# A nanobody against an ArsR family regulator

The target was a transcriptional regulator of the ArsR family, a group of DNA-binding proteins widespread in bacteria. The nanobody's site covered the target's β-strands, parts of nearby helices and its N-terminal tail.

Target sequence: MIEHPGVEDVSVQQVLEALADPARRKVVHTLAHAASPLSCGSFDLPVGRSTSSHHFTVLRQAGLVRQYYIGTTKMNALRSEELERRFPGLLSAVVAAADAEAHQGGGAARGT

Starting nanobody: EVQLVESGGGLVQAGGSLRLSCAASGFTLEDYQNDWYRQAPGKQRVVVASILDPEFRYYSNSVKGRFTISRDNAKNTVYLQMNSLKPEDTAVYYCAAIDVDDDDGEYDYWGQGTQVTVSS

This is the structural model for those sequences.
């Protein structure tokens, strides 16, 4: 089954629900700052492989991340240009908010 | 029965073109990442082109600008248009279907390969 929806088929609700989790925001934040595709091992997530795989699936189904292989290496890319076309300003605002949280030394995040 | 069958290989002079086809049966190509690999004599098999969805394609540096991968979902077939062929493109070309959700990294479906020979 194709797991990468066209961004026109994704709702703002789906995007917001995907970003409601701190681990998924960390993935998005990391990809945004790298400005390039990253392999799955490039993320410092304190979770097991099955939990990490679930987070990537949620991000993929919400139109935030594209996953693909180059040979045996699984790569992750932020769909920033496509998502910006669908929801102007949304992704950039979330990244900026994540930046603000990081500069404050990880002050209490209200992530429910 | 699950199968991938390549066709369209052959002998062509340098500067020429060939179009490879890979027809799938027993499963839907659109649900997978579709790759073309090639193996030159005495070399390792390497990926040259990939398609995941209409908005994403990958090409190795050696073929970028000369090869184009495409998919016809109605025919359950993936193609590799090879233009400006060089003797260095001589290889057996393989089609593969990859499940992106399966982190095992193992290719479950491979074609038998089709020979492409580019004469100088």
């Amino acid at each position: 089954m194709i797991e990468h929806p066209g961004v026109e088929d994704v709702s703002v609700q789906q995007v917001l629900e995907a970003l409601a989790d701190p681990a998924r925001r960390k993935v998005v934040h990391t990809l945004a700052h790298a400005a390039s595709p990253l392999s799955c091992g490039s993320f410092d997530l304190p979770v097991g492989r099955s939990t990490s795989s679930h987070h990537f699936t949620v991000l993929r189904q919400a139109g935030l991340v594209r996953q693909y292989y180059i040979g045996t290496t699984k790569m992750n890319a932020l769909r920033s240009e496509e998502l910006e076309r669908r929801f102007p300003g949304l992704l950039s605002a979330v990244v900026a908010a994540a930046d603000a949280e990081a500069h404050q030394g990880g002050g209490a995040a209200r992530g429910t | 029965e699950v199968q991938l069958v390549e066709s369209g290989g052959g002998l062509v002079q340098a500067g020429g073109s060939l179009r490879l086809s890979c027809a799938a049966s027993g499963f839907t190509l659109e649900d997978y990442q579709n790759d073309w690999y090639r193996q030159a004599p005495g070399k390792q098999r390497v990926v040259v082109a990939s398609i995941l969805d209409p908005e994403f394609r990958y090409y190795s540096n050696s073929v970028k600008g000369r090869f184009t991968i495409s998919r016809d979902n109605a025919k359950n077939t993936v193609y590799l248009q090879m233009n400006s062929l060089k003797p260095e493109d001589t290889a057996v070309y393989y089609c593969a279907a990859i499940d992106v959700d399966d982190d095992d990294g193992e290719y479950d479906y491979w074609g038998q390969g089709t020979q492409v020979t580019v004469s100088s």

Numbering is sequential along each chain and follows no antibody scheme. Every structure and effect on binding described here was computed, and none was measured in a laboratory.

The site centred on target strand residues R66 to I70, which offered two tyrosines for packing and backbone groups for hydrogen bonding. Around them, the target presented basic R60, K74 and R85 and acidic E3 and E82.

## The strand face and its surroundings

Trial 1, D31L+F56D+Y58M, was predicted to bind more weakly than the starting design. In CDR1, D31 had rested against target M1, while in CDR2, F56 had covered target R66 and Y68, and Y58 had met target I70. The variant could not be placed reliably. Losing two aromatic rings was a plausible cause, though neither change was isolated.

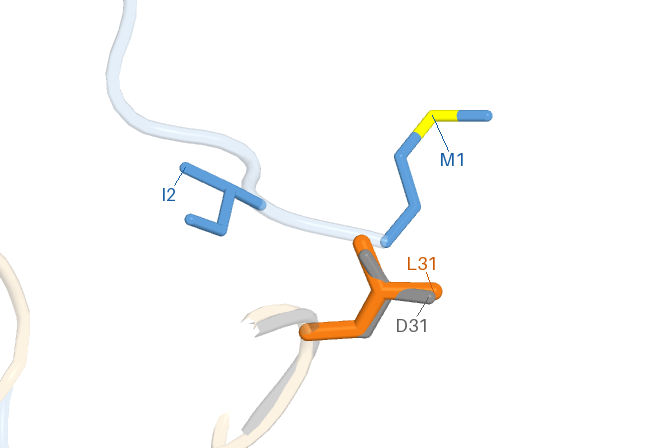
D31L near target M1 and I2, overlaid on the earlier pose, with the old side chain gray, the new one orange and target residues blue. These views use one predicted model apiece and draw its polar contacts as dashes; only those that persist from model to model count as bonds in the text.

Trial 2, Q33Y+I98V, was expected to reduce affinity. Q33 in CDR1 had lain against target Y68 and Y69 and hydrogen-bonded to the latter's backbone, while I98 in CDR3 also contacted target Y69. No dependable binding mode emerged. Tyrosine may have been too bulky to replace the amide, or valine too short to preserve the packing.

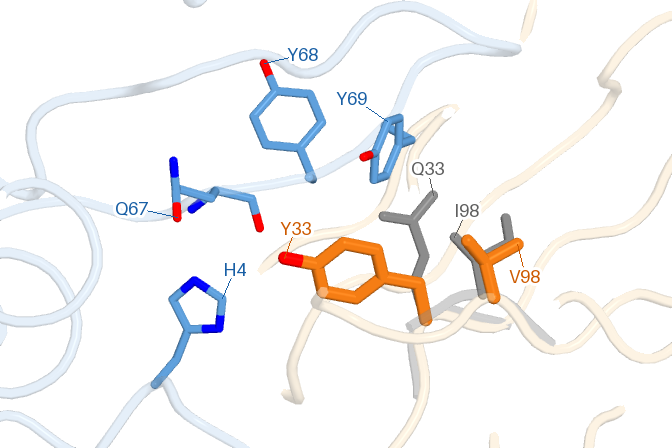
Q33Y+I98V overlaid on the earlier pose, with target H4, Q67, Y68 and Y69.

D31K+D101H, in trial 3, left predicted affinity about the same, and the starting design was kept. K31 gave up target M1 and only grazed target E3. In CDR3, H101 replaced a salt bridge to target R60 with a hydrogen bond, suggesting that a negative charge was dispensable there.

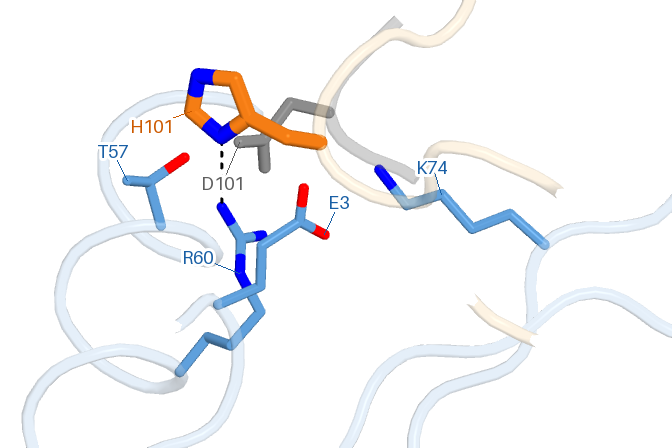
D101H beside target E3, T57, R60 and K74.

Trial 4 combined E55D+F56Y+D102N and was predicted to be damaging. E55 in CDR2 had paired with target R85 while lying near target E82, F56 had covered target R66 and Y68, and D102 in CDR3 had made a backbone hydrogen bond to target Y69. Conservative as the substitutions were, the variant's placement was uncertain, so its contacts could not identify a culprit.

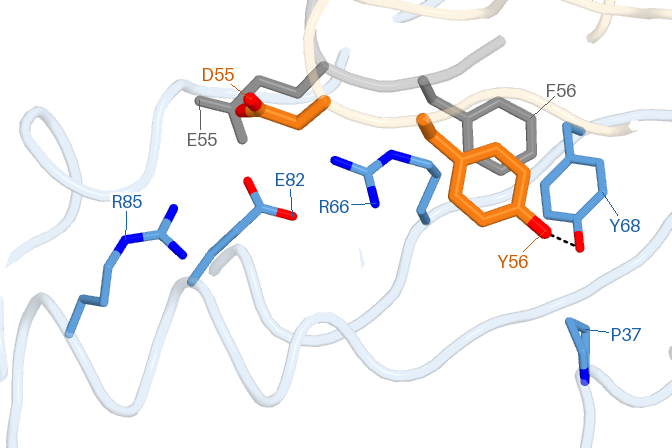
E55D+F56Y with target R66, Y68, E82 and R85.

With D53Q+F56V in trial 5, predicted affinity was lower. Both CDR2 residues had engaged target R66, D53 through a salt bridge and F56 through packing. No convincing complex was obtained, perhaps because the arginine lost its countercharge and its aromatic neighbour together.

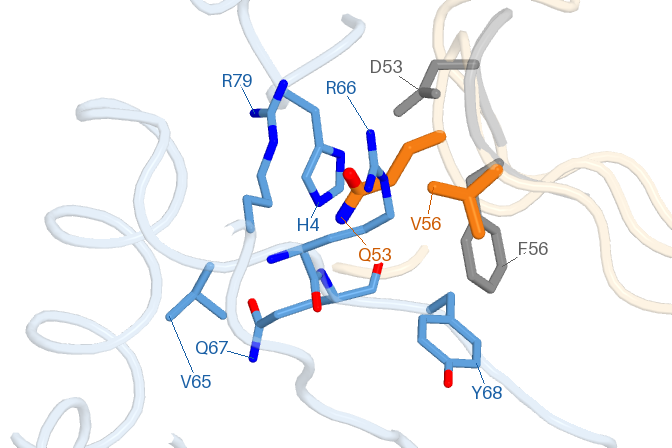
D53Q+F56V overlaid on the earlier pose, near target H4, R66 and Y68.

## The N-terminal tail and the charged rim

Trial 6, E30S+L52I, was predicted to be tolerated, without a gain, and was not carried forward. E30 in CDR1 had lacked a steady partner, and serine only brushed target I2. In CDR2, L52 had contacted target H4 and R66, whereas isoleucine met target R66 and Y68. Binder D53 picked up target H4, so packing seemed simply to have been redistributed.

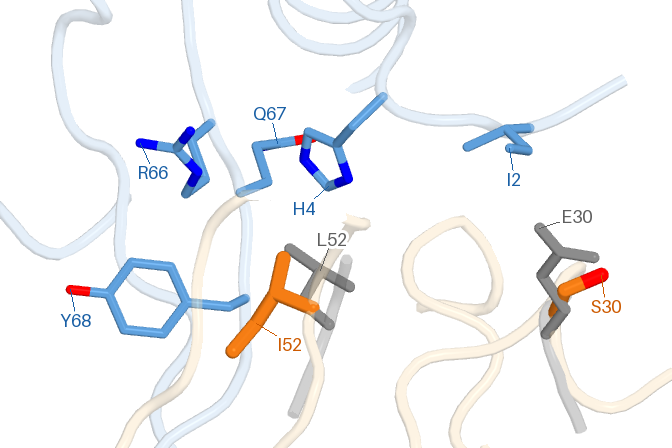
E30S+L52I with target I2, H4, R66 and Y68.

Trial 7, D31E+D104S, was expected to enhance affinity greatly and became the running best. The longer E31 still lay against target M1 and added a hydrogen bond to its backbone. In CDR3, D104 had made no lasting contact, while S104 lightly touched target Y69. Binder G105 gained a backbone hydrogen bond to that tyrosine and V100 met target E3, although binder D99 also came near this acid. Better reach in CDR1 and less crowded charge in CDR3 could each have contributed.

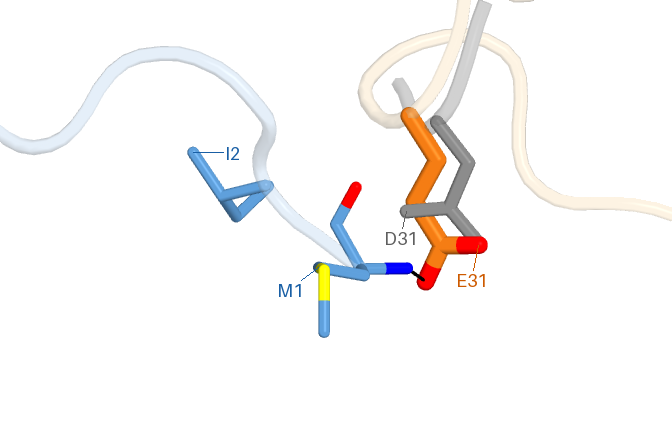
D31E beside target M1 and I2.

The variant in trial 8, E30S+E55G, was expected to be a weaker binder than the new running best. E30 had by now settled against target I2, and E55 against target E82, and neither replacement held a contact. The salt bridge from binder D53 to target R66 also went, as did hydrogen bonds from G105 and Y107 to target Y69 and G71. A flexible glycine may have unsettled CDR2, though the loss at position 30 could also have mattered.

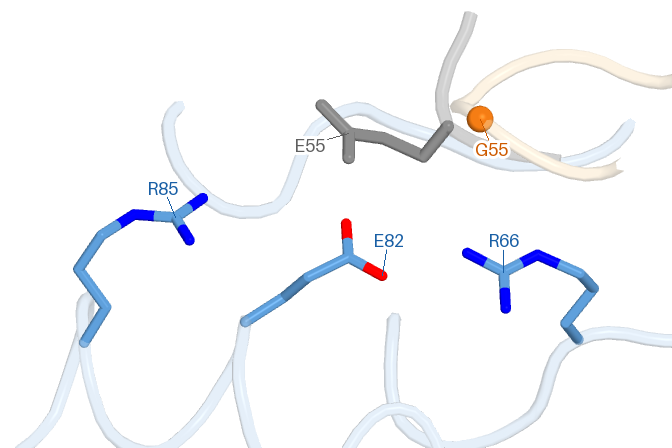
E55G near target R66, E82 and R85.

## CDR3 around target K74

For D102N+D103E in trial 9, predicted affinity was essentially unchanged, and the running best stood. N102 kept the backbone hydrogen bond to target Y69. D103 had hydrogen-bonded to target S53 and formed a salt bridge with target K74, but glutamate only skimmed them. New packing of binder D53 and V100 against target H4 may have compensated.

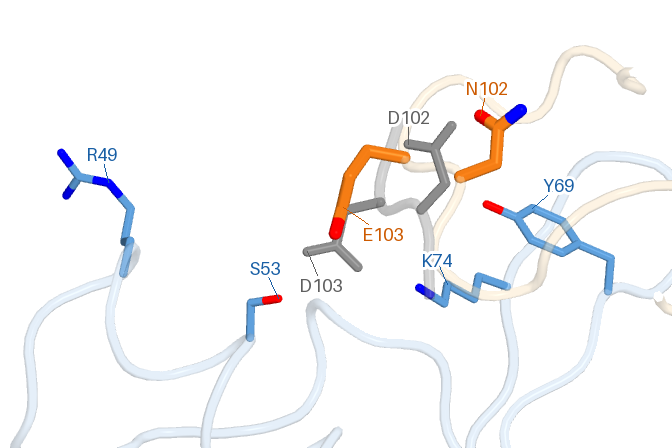
D102N+D103E with target R49, S53, Y69 and K74.

Trial 10, D101A+D102S, was predicted to be advantageous and was carried forward. D101 had bonded to target T57 and R60, but at the price of sitting near target E3. Alanine made only glancing contacts, giving up attraction and repulsion alike. S102 kept the backbone hydrogen bond to target Y69 and added one to target K74. Shedding two acids may have let the loop seat better.

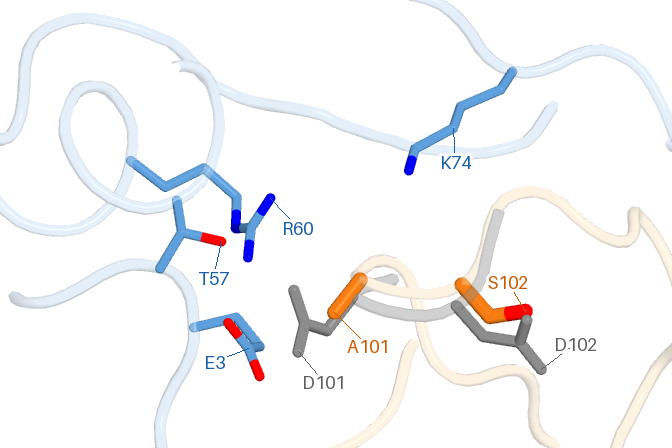
D101A+D102S with target E3, T57, R60 and K74.

L52I+V100P, in trial 11, was predicted to bind far more weakly. L52 had contacted target H4, R66 and Y68, while V100 had lain against target E3 and Q67 and made a backbone hydrogen bond to target K74. The variant found no reliable orientation. Since L52I had been tolerated earlier, suspicion fell on proline, which restricts the backbone and lacks an amide hydrogen.

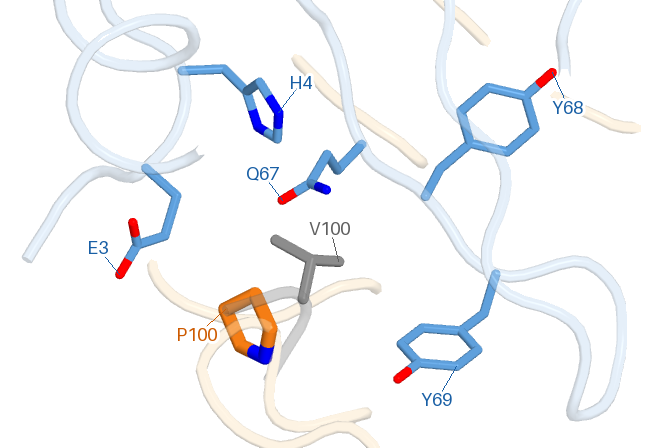
V100P overlaid on the earlier pose, near target E3, H4, Q67 and Y69.

## CDR2 and the flanks of CDR3

Trial 12, L52I+E55Y+R57M, was predicted to bind more tightly and became the running best. I52 kept target R66 and Y68 but let go of target H4. Y55 surrendered the salt bridge to target R85 and only brushed target E8, R66 and E82, while position 57 in CDR2 had no steady contact before or after. Relief of repulsion was a plausible explanation, since neither E55 nor D53 of the binder now placed a charge beside target E82, but no substitution could be credited alone.

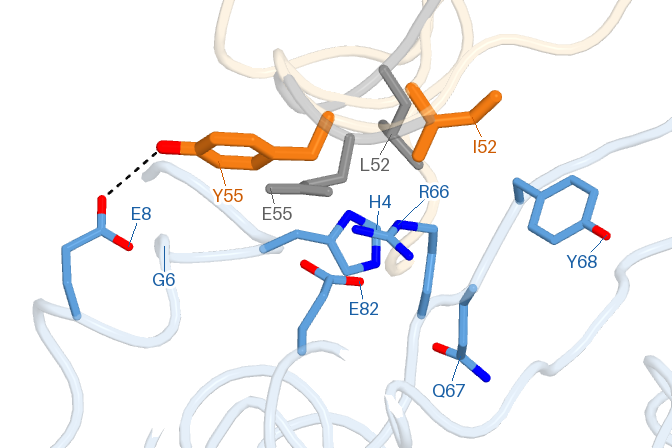
L52I+E55Y with target H4, E8, R66, Y68 and E82.

In trial 13, S50Q+I52V+D99E was expected to reduce affinity sharply. Q50 in CDR2 turned a faint contact with target Y69 into a hydrogen bond to its backbone. V52 kept the same partners, and E99, like the aspartate before it, lay near target E3. Binder Y58 lost target I70, but the contacts did not clearly explain so large a drop.

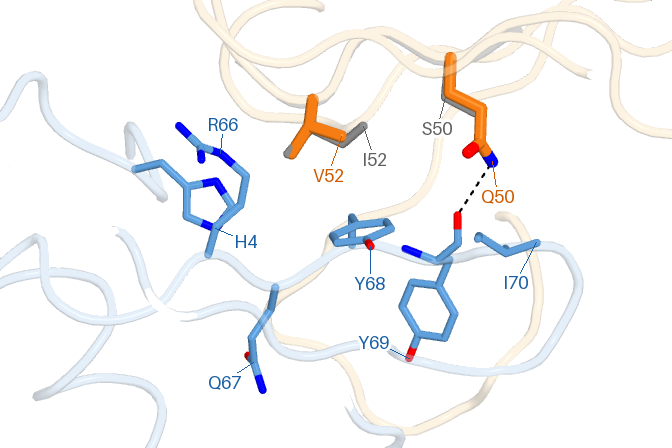
S50Q+I52V beside target R66, Y68, Y69 and I70.

Predicted affinity was much lower for E30S+A101E in trial 14. S30 lost the packing against target I2. Unlike the small alanine, E101 formed a salt bridge with target R60, but it also pressed against target E3. As in trial 10, an acid here appeared to cost more than it returned, although E30S may have shared the blame.

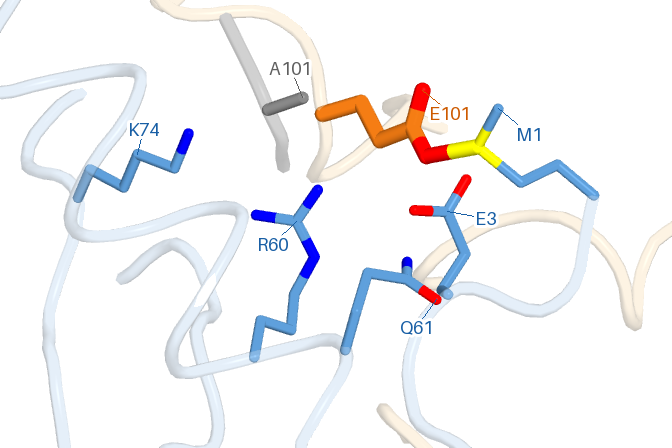
A101E among target E3, R60, Q61 and K74.

Trial 15, I52E+Y55F, was predicted to be severely damaging. I52 had sat against target R66 and Y68, Y55 had made only light contacts, and the variant could not be positioned with confidence. Burying a carboxylate at a hydrophobic packing position seemed a likelier cause than losing a peripheral hydroxyl.

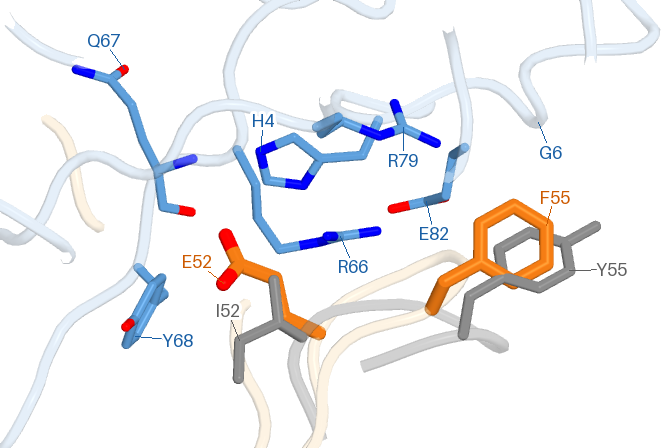
I52E+Y55F overlaid on the earlier pose, with target R66, Y68 and E82.

Trial 16, S50N+F56Y+Y107A, was expected to give a much weaker binder. N50 hydrogen-bonded to the backbone of target Y69, which serine had only grazed, and Y56 kept its packing while adding a hydrogen bond to target Y68. In CDR3, however, A107 lost the bond to the backbone of target G71, V100 left target Q67, and D103 lost its salt bridge to target K74. These losses probably outweighed the new bonds.

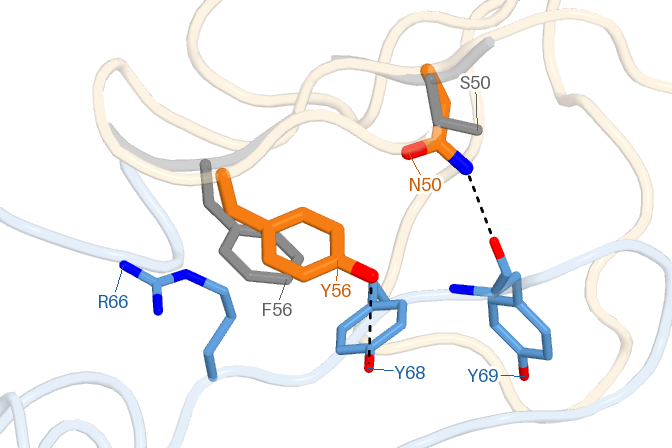
S50N+F56Y with target R66, Y68 and Y69.

## The whole interface

The overall best design came from trial 12. It carried D31E+L52I+E55Y+R57M+D101A+D102S+D104S and was predicted to bind far more tightly than the start, through a confidently modelled interface.

Final nanobody: EVQLVESGGGLVQAGGSLRLSCAASGFTLEEYQNDWYRQAPGKQRVVVASIIDPYFMYYSNSVKGRFTISRDNAKNTVYLQMNSLKPEDTAVYYCAAIDVASDSGEYDYWGQGTQVTVSS

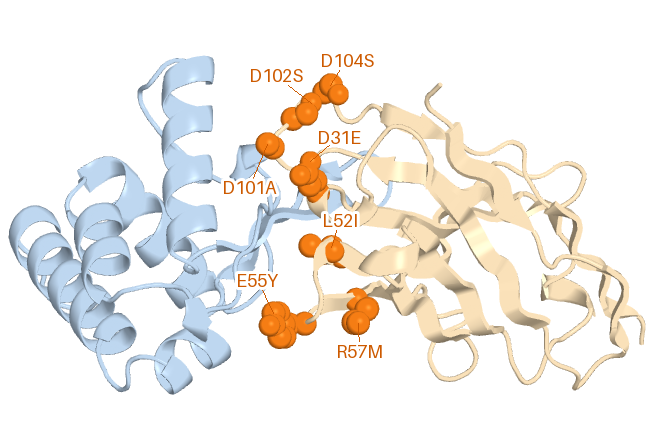
The final complex, with the target pale blue, the binder pale orange and side chains that differ from the start as orange spheres.

The predictions favored a binder that covered the target strand with hydrophobic side chains while hydrogen-bonding to its backbone. That meant leucine or isoleucine at 52 and phenylalanine at 56 against target R66 and Y68, with D53 as the arginine's countercharge. Binder Q33 and I98 met target Y69, and Y58 met target I70. CDR3 added backbone hydrogen bonds through V100, S102 and G105, supported by D103 at target K74 and Y107 at target G71. Glutamates at binder positions 30 and 31 held the target's N-terminus.

The favored designs had small neutral residues at 101, 102 and 104 and tyrosine at 55, suggesting that a salt bridge was worth little when its acid also lay beside target E3 or E82. Because substitutions always came in groups, individual preferences remain inferences. With that caution, the predictions argued against proline at 100, an acid at 52, glycine at 55, larger residues at 50, and replacing F56 or Y107.